# Mutating a nanobody against a HEPN domain-containing protein

Target, a HEPN domain-containing protein: MPVSRDCFLDIAKDSLKNSGEQWTRNAISRSYYFMFHSVKSIIIDKAPDRDKAGNRLPFGEHKRLSEYLCSGDAAEDYSLDGPTAEKIGMKLRSAHQKRCDADYALEKKINRIDALKMVVAAEEVARDVDSLSKP

Starting nanobody, numbered sequentially along the chain: QVQLQESGGGLVQPGGSLRLSCAASGFTSDDYEESWVRQAPGEGREWVSSIRSDDGSTYYADSVKGRFTIARDNVKNTLYLLMDSLKSDDTAVYYCAREDDELDPESWGQGTQVTVSS

Here is the predicted structure of the unmutated complex.
């Protein structure tokens, strides 16, 4: 096996042992991908491009996935606890924005506290995903 | 530059309570965020809680939600962390940190030790 998703969180935590914004940005990015792959372990299929009311969802798999969870549609389709799925969706939505800033907004100041928050959020999502996988 | 000093740490029994303080001195802006971050022995730093200066919004890690309360006294320029229902897992050095939107890297205190044991 080339890697497991845990490698992303490991890299994020190791990055935060270093000073410098490049390491902070890397920690945010890797924490996001750990979170994303944790969610994808239970939301196996591509998120739909329309909600159940027929409205078009945002372009891009990352945004569609978070909206799919936040709307309650994922919980309905996968028979998951609704409040937990919504909580995961809200964290994924916020984390995706932070990851986009870390990867692309080169002129934006990125704070170390935001990376520390992201590591915690990623671990919380993984724990919530675990809870949804158990009867 | 803001200087931060934590106090209020100590030894407490499981189920007990403790209040940490973080006194800030130096330049103060109107737009900042203050946070508590803890570090258990042999582990990395873990974010615990934050409070925003602009609207007073508070945020907590799931591991402390419902047990810890972050608060700020603007007159004394002091940040607090009220910790209830303490568990052994809460044993750590607790740091306060402050970041301004406009300024250089965040400021950190020196830390205060909290030990939860029987």
């Amino acid at each position: 096996m080339p890697v497991s998703r845990d490698c992303f969180l490991d890299i994020a935590k190791d990055s935060l042992k270093n000073s410098g914004e490049q390491w902070t940005r890397n920690a945010i990015s890797r924490s996001y991908y750990f979170m994303f792959h944790s969610v994808k372990s239970i939301i196996i299929d591509k998120a739909p491009d329309r909600d159940k009311a027929g409205n078009r969802l945002p372009f891009g798999e990352h945004k569609r996935l978070s909206e799919y969870l936040c709307s309650g549609d994922a919980a309905e389709d996968y028979s998951l606890d609704g409040p937990t799925a919504e909580k995961i969706g809200m964290k994924l939505r916020s984390a995706h924005q932070k990851r986009c800033d870390a990867d692309y907004a080169l002129e934006k100041k990125i704070n170390r506290i935001d990376a520390l928050k992201m590591v915690v959020a990623a671990e919380e999502v993984a724990r919530d995903v675990d809870s949804l996988s158990k009867p | 530059q803001v200087q931060l000093q934590e106090s209020g740490g100590g030894l407490v029994q499981p189920g007990g309570s403790l209040r940490l303080s973080c006194a800030a001195s130096g330049f103060t802006s109107d737009d900042y965020e203050e946070s508590w971050v803890r570090q258990a022995p042999g582990e990395g730093r873990e974010w615990v809680s934050s409070i925003r200066s602009d609207d007073g919004s508070t945020y907590y890690a799931d591991s402390v939600k419902g047990r810890f309360t972050i608060a700020r006294d603007n007159v004394k320029n002091t940040l607090y962390l009220l910790m209830d229902s303490l568990k052994s897992d809460d044993t750590a050095v607790y740091y306060c940190a402050r970041e301004d939107d406009e300024l250089d890297p965040e400021s950190w205190g020196q830390g205060t030790q909290v030990t939860v044991s029987s």

All structures and binding changes here are computed predictions, not laboratory measurements.

## Round 1: aspartate 104 to glycine, glutamate 106 to aspartate

In the binder's CDR3 loop, Asp104 grazes target Lys109 and Glu106 rests against target Arg112. As a result of these mutations, predicted affinity decreases sharply, and the starting design remains the current lead. No reliable bound structure emerges. Glycine may loosen the loop while removing a charge suited to this basic patch.

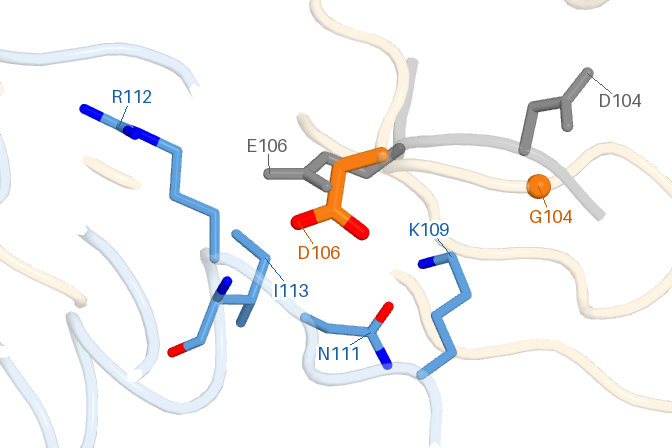
Aspartate 104 to glycine and glutamate 106 to aspartate, overlaid near target Lys109 and Arg112, with old side chains gray, new ones orange and target residues blue. Here and below, any dashes link polar atoms that lie close in one sampled model; a bond that most other predictions lack is treated as absent in the text.

## Round 2: serine 35 to valine, glutamate 99 to methionine, leucine 103 to tyrosine

Ser35 in CDR1 lies against target Ile113. In CDR3, Glu99 also touches Ile113 and hydrogen-bonds to target Asn111, while Leu103 brushes target Lys109. The trio likely disfavors complex formation strongly and is dropped. Its placement is uncertain, but methionine cannot reproduce glutamate's polar bonding, which may contribute.

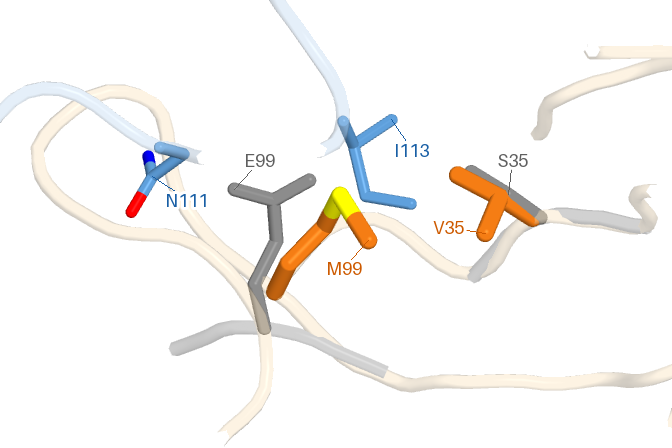
Serine 35 to valine and glutamate 99 to methionine, overlaid near target Asn111 and Ile113.

## Round 3: leucine 103 to tyrosine, aspartate 104 to glycine

Both CDR3 residues only just reach target Lys109. The variant's affinity probably sinks far below the current lead's, so it is set aside. No dependable contacts can be read, though glycine 104, shared with round 1, is a suspect.

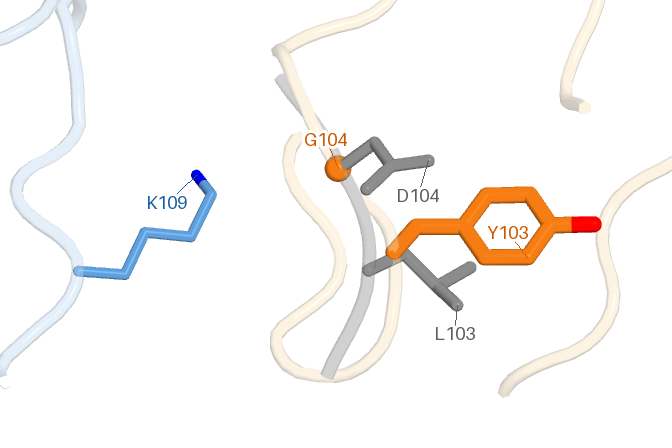
Leucine 103 to tyrosine and aspartate 104 to glycine, overlaid near target Lys109.

## Round 4: leucine 103 to tyrosine, glutamate 106 to aspartate

Binder Leu103 skims target Lys109, and Glu106 leans on target Arg112. Here is the call for this pair: predicted binding is far up, and the variant becomes the current lead.

The binder shifts position. Tyr103 grazes target Ser19 and Gly20, Asp106 has no lasting contact, and Glu99 loses its hydrogen bond to target Asn111. These contacts do not explain the gain. Each mutation fares badly alongside glycine 104, so perhaps that glycine is harmful, or the two need each other.

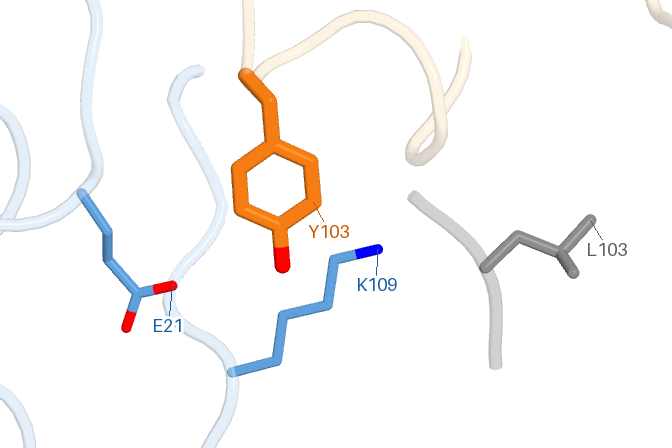
Leucine 103 to tyrosine near target Glu21 and Lys109, with the old binder overlaid on the new pose.

## Round 5: serine 29 to phenylalanine, tyrosine 103 to leucine

Ser29 in CDR1 has no consistent partner, while Tyr103 brushes target Ser19 and Gly20. With these mutations, modelled affinity decreases steeply, and the current lead stands. The complex is poorly defined. The loss hints that tyrosine matters despite its light contacts, although the phenylalanine could also be responsible.

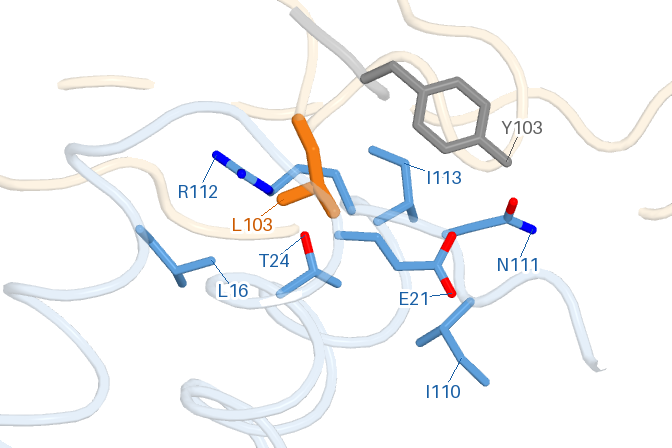
Tyrosine 103 to leucine, overlaid near target Glu21, Thr24 and Ile110.

## Round 6: tyrosine 103 to leucine, proline 105 to leucine

In CDR3, Tyr103 lightly touches target Ser19 and Gly20, and Pro105 sits against that same serine. The pair likely disfavors complex formation heavily and is discarded. No clear binding mode appears, but a second loss with leucine 103 strengthens the case for tyrosine.

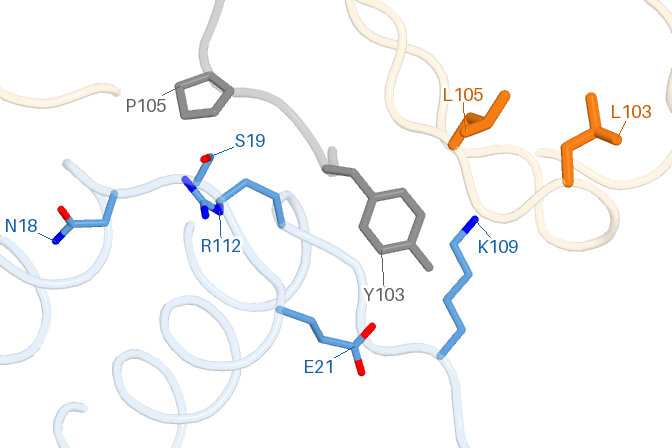
Tyrosine 103 and proline 105 to leucine, overlaid near target Ser19, Glu21 and Lys109.

## Round 7: serine 50 to histidine, glutamate 102 to glutamine, tyrosine 103 to alanine

Ser50 in CDR2 skims target Ile113 and Lys117. In CDR3, Glu102 grazes target Lys109, Asn111 and Arg112, and Tyr103 brushes target Ser19 and Gly20. This variant's affinity probably falls far below that of the current lead, which stays. Its geometry is unresolved; losing the aromatic ring, or an acid near basic residues, may hurt.

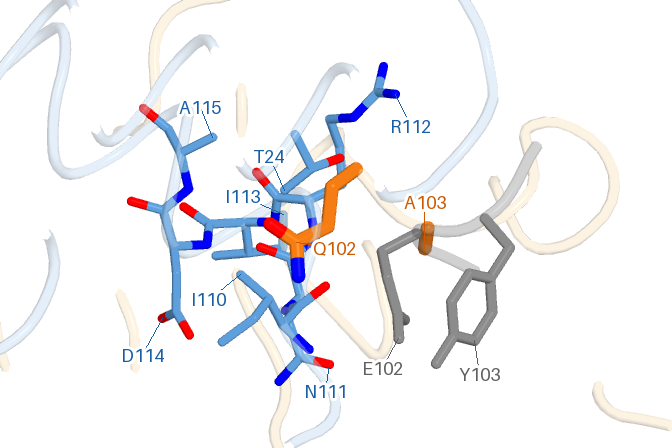
Glutamate 102 to glutamine and tyrosine 103 to alanine, overlaid near target Asn111 and Arg112.

## Round 8: serine 35 to phenylalanine, serine 50 to alanine, aspartate 104 to glutamate

Binder Ser35 rests on target Ile113, Ser50 just reaches target Ile113 and Lys117, and Asp104 skims target Ser19. Here is the call: predicted binding is far down, and none is kept. The binder finds no convincing position, possibly because phenylalanine is too bulky for the space beside the isoleucine.

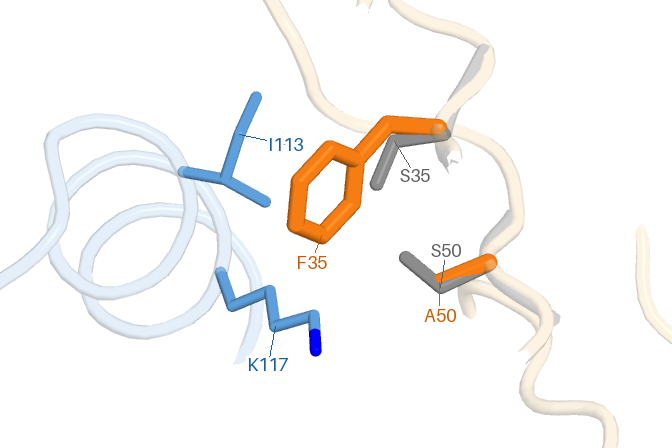
Serine 35 to phenylalanine and serine 50 to alanine, overlaid near target Ile113 and Lys117.

## Round 9: glutamate 34 to aspartate, arginine 52 to aspartate, proline 105 to glutamate

Glu34 in CDR1 and Arg52 in CDR2 make no lasting contact, while Pro105 lies against target Ser19. As a result of these mutations, predicted affinity increases, and all three join the current lead.

None of the new residues touches the target steadily, but the binder moves again. Its Asp100 and Tyr103 gain backbone hydrogen bonds to target Lys109, and its Glu33 no longer sits near the like charge of target Asp114. Removing proline may let CDR3 rearrange, and extra negative charge may suit this lysine-rich site, but no single mutation can be credited.

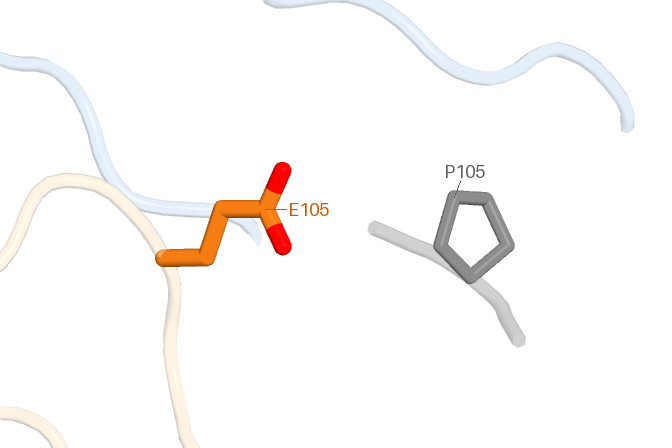
Proline 105 to glutamate, with no target residue close enough to draw.

## Round 10: serine 35 to leucine, tyrosine 103 to arginine

Binder Ser35 now only grazes target Ile113, and Tyr103 has its backbone bond to target Lys109. These mutations likely disfavor complex formation greatly and are dropped. No trustworthy structure results. Leucine may crowd the interface, and arginine may be repelled by the lysine.

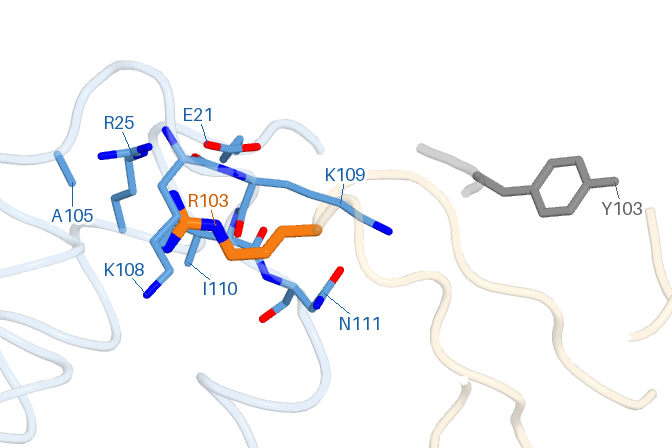
Tyrosine 103 to arginine, overlaid near target Arg25, Lys108 and Lys109.

## Round 11: serine 50 to threonine, alanine 97 to leucine, aspartate 104 to glutamate

All three make faint contacts: Ser50 with target Lys117, Ala97 in CDR3 with target Ile113, and Asp104 with target Lys109. The variant's affinity probably sinks far below the current lead's, and it is rejected. Its contacts are uncertain, but every side chain grows, so crowding is plausible.

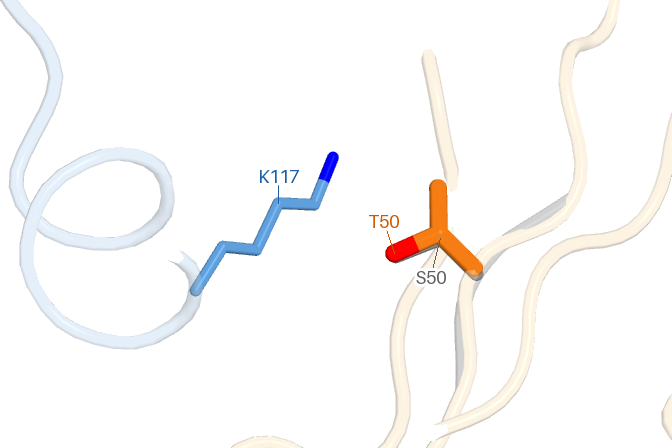
Serine 50 to threonine, overlaid near target Lys117.

## Round 12: glutamate 33 to phenylalanine, serine 35 to valine, aspartate 104 to tyrosine

Glu33 in CDR1 forms a salt bridge with target Lys117, while Ser35 and Asp104 brush target Ile113 and Lys109, respectively. The call here is that computed binding is sharply down, so the current lead stays. The arrangement is unresolved. Trading two acids for rings near lysines may be costly, as may enlarging position 35.

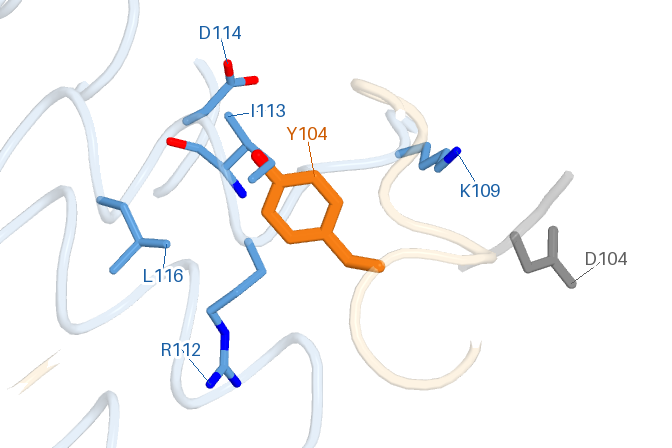
Aspartate 104 to tyrosine, overlaid near target Lys109 and Arg112.

## Round 13: serine 50 to glycine, alanine 97 to tyrosine, aspartate 104 to threonine

Binder Ser50, Ala97 and Asp104 lightly touch target Lys117, Ile113 and Lys109, respectively. With these mutations, expected affinity decreases greatly, and none carries forward. No firm contacts emerge, but the result echoes round 11 in suggesting little room at position 97.

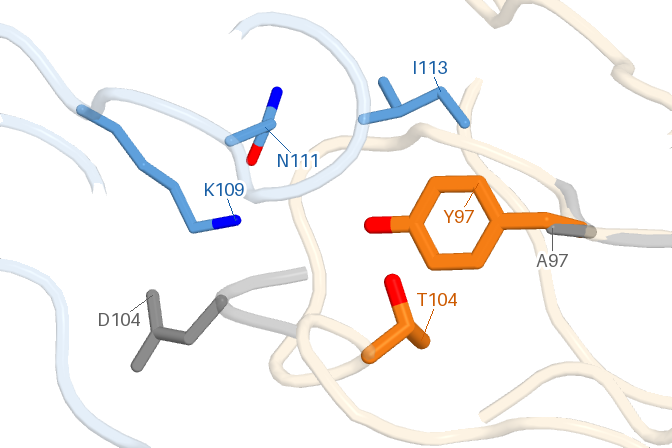
Alanine 97 to tyrosine and aspartate 104 to threonine, with target Lys109, Asn111 and Ile113.

## Round 14: glutamate 33 to aspartate, glutamate 99 to threonine, aspartate 104 to glutamate

Binder Glu33 pairs with target Lys117, and Asp104 grazes target Lys109. Glu99 once more hydrogen-bonds to target Asn111, but lies near negatively charged target Asp114. The trio likely leaves complex formation about unchanged, and the current lead is retained.

The shorter Asp33 loses the salt bridge, Thr99 rests on target Asn111 and Ile113 without the hydrogen bond, and Glu104 still only grazes the lysine. Relief from charge repulsion may offset the lost bonds.

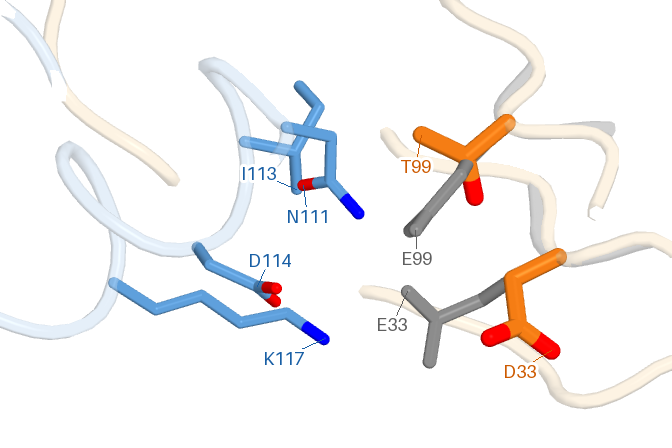
Glutamate 33 to aspartate and glutamate 99 to threonine, with target Asn111, Ile113, Asp114 and Lys117.

## Round 15: serine 35 to tryptophan, aspartate 100 to glutamine

Binder Ser35 skims target Ile113, and Asp100 in CDR3 makes a backbone hydrogen bond to target Lys109. This variant's affinity probably drops far below the current lead's, so it is discarded. It cannot be placed reliably. Tryptophan may overfill position 35, and glutamine removes a charge near the lysine.

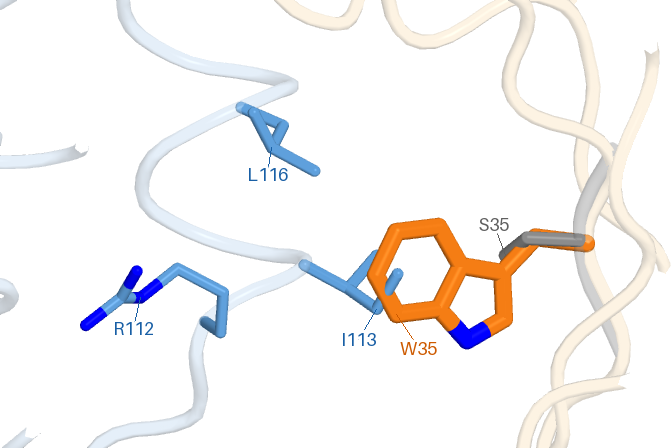
Serine 35 to tryptophan, overlaid near target Arg112, Ile113 and Leu116.

## Round 16: glutamate 33 to aspartate, glutamate 99 to tyrosine, tyrosine 103 to aspartate

Binder Glu33, Glu99 and Tyr103 bond with target Lys117, Asn111 and Lys109, respectively. Here is the call: predicted binding is far down, and the current lead holds. No credible complex forms. Since aspartate 33 is tolerated in round 14, the other two mutations are likelier causes.

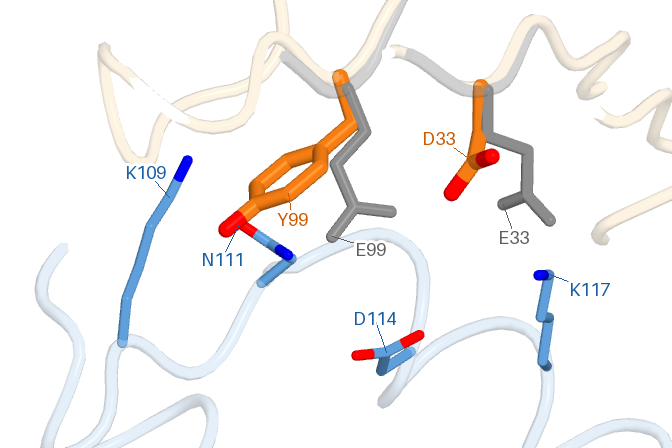
Glutamate 33 to aspartate and glutamate 99 to tyrosine, overlaid near target Asn111, Asp114 and Lys117.

## Round 17: serine 35 to phenylalanine, glutamate 99 to threonine, aspartate 104 to tyrosine

Binder Ser35 and Asp104 brush target Ile113 and Lys109, while Glu99 hydrogen-bonds to target Asn111. As a result of these mutations, modelled affinity decreases steeply, and they are dropped. The binding mode is unclear. Threonine 99 is tolerated in round 14, which points toward the two bulky rings.

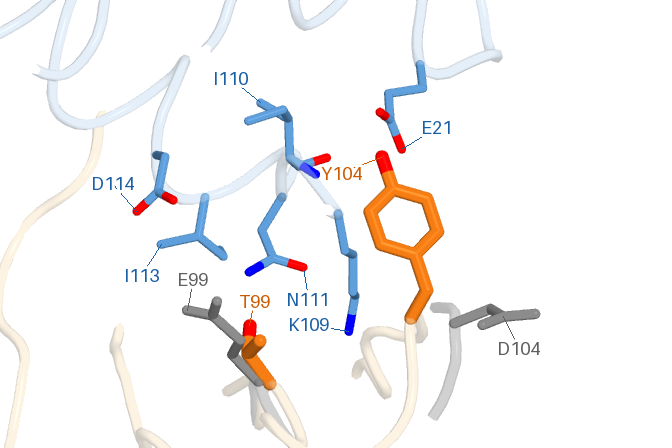
Glutamate 99 to threonine and aspartate 104 to tyrosine, overlaid near target Lys109, Asn111 and Ile113.

## Round 18: glutamate 33 to glutamine, glutamate 99 to tyrosine

Binder Glu33 bridges to target Lys117, and Glu99 bonds to target Asn111. The pair likely disfavors complex formation strongly and is not kept.

Gln33 holds the lysine with a hydrogen bond in place of the salt bridge, and Tyr99 merely rests on the asparagine. Binder Asp104 settles against target Lys109, but Asp100 and Tyr103 lose their backbone bonds to it. The large ring may displace CDR3.

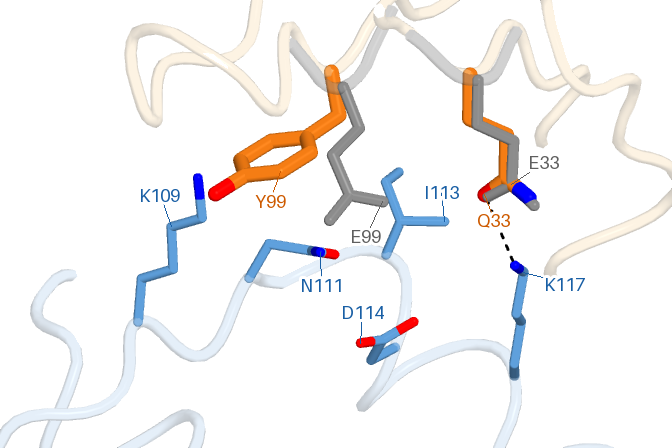
Glutamate 33 to glutamine and glutamate 99 to tyrosine, with target Lys109, Asn111 and Lys117.

## The final design and what the target favors

The best design comes from round 9, with a confidently modelled interface and far better predicted binding than the start. It carries glutamate 34 to aspartate, arginine 52 to aspartate, leucine 103 to tyrosine, proline 105 to glutamate and glutamate 106 to aspartate.

Final sequence: QVQLQESGGGLVQPGGSLRLSCAASGFTSDDYEDSWVRQAPGEGREWVSSIDSDDGSTYYADSVKGRFTIARDNVKNTLYLLMDSLKSDDTAVYYCAREDDEYDEDSWGQGTQVTVSS

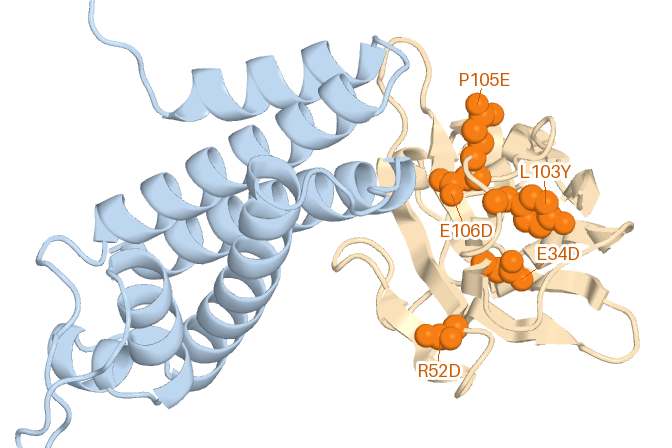
The final complex, with the target pale blue, the binder pale orange and side chains that differ from the start as orange spheres.

The predictions favor a largely hydrophobic framework face against the target's helical Ile113, Leu116 and Val120. Binder Val37, Trp47 and Trp108 supply it, helped by Arg45. Framework Asp62 forms salt bridges with target Lys87 and Lys91, despite lying near target Glu124 and Asp128. None of these binder positions is tested by mutation.

Around that face, the predictions favor acidic loops: Glu33 reaching target Lys117, Glu99 bonding to target Asn111, and Asp100 with an aromatic Tyr103 holding target Lys109 through backbone bonds. Aspartate 33, threonine 99 and glutamate 104 are tolerated together.

They disfavor variants that enlarge binder Ser35 or Ala97, replace Ser50 or Tyr103, put tyrosine at 99, or remove the acid at 104. Because every mutation comes with others, these are patterns rather than isolated effects.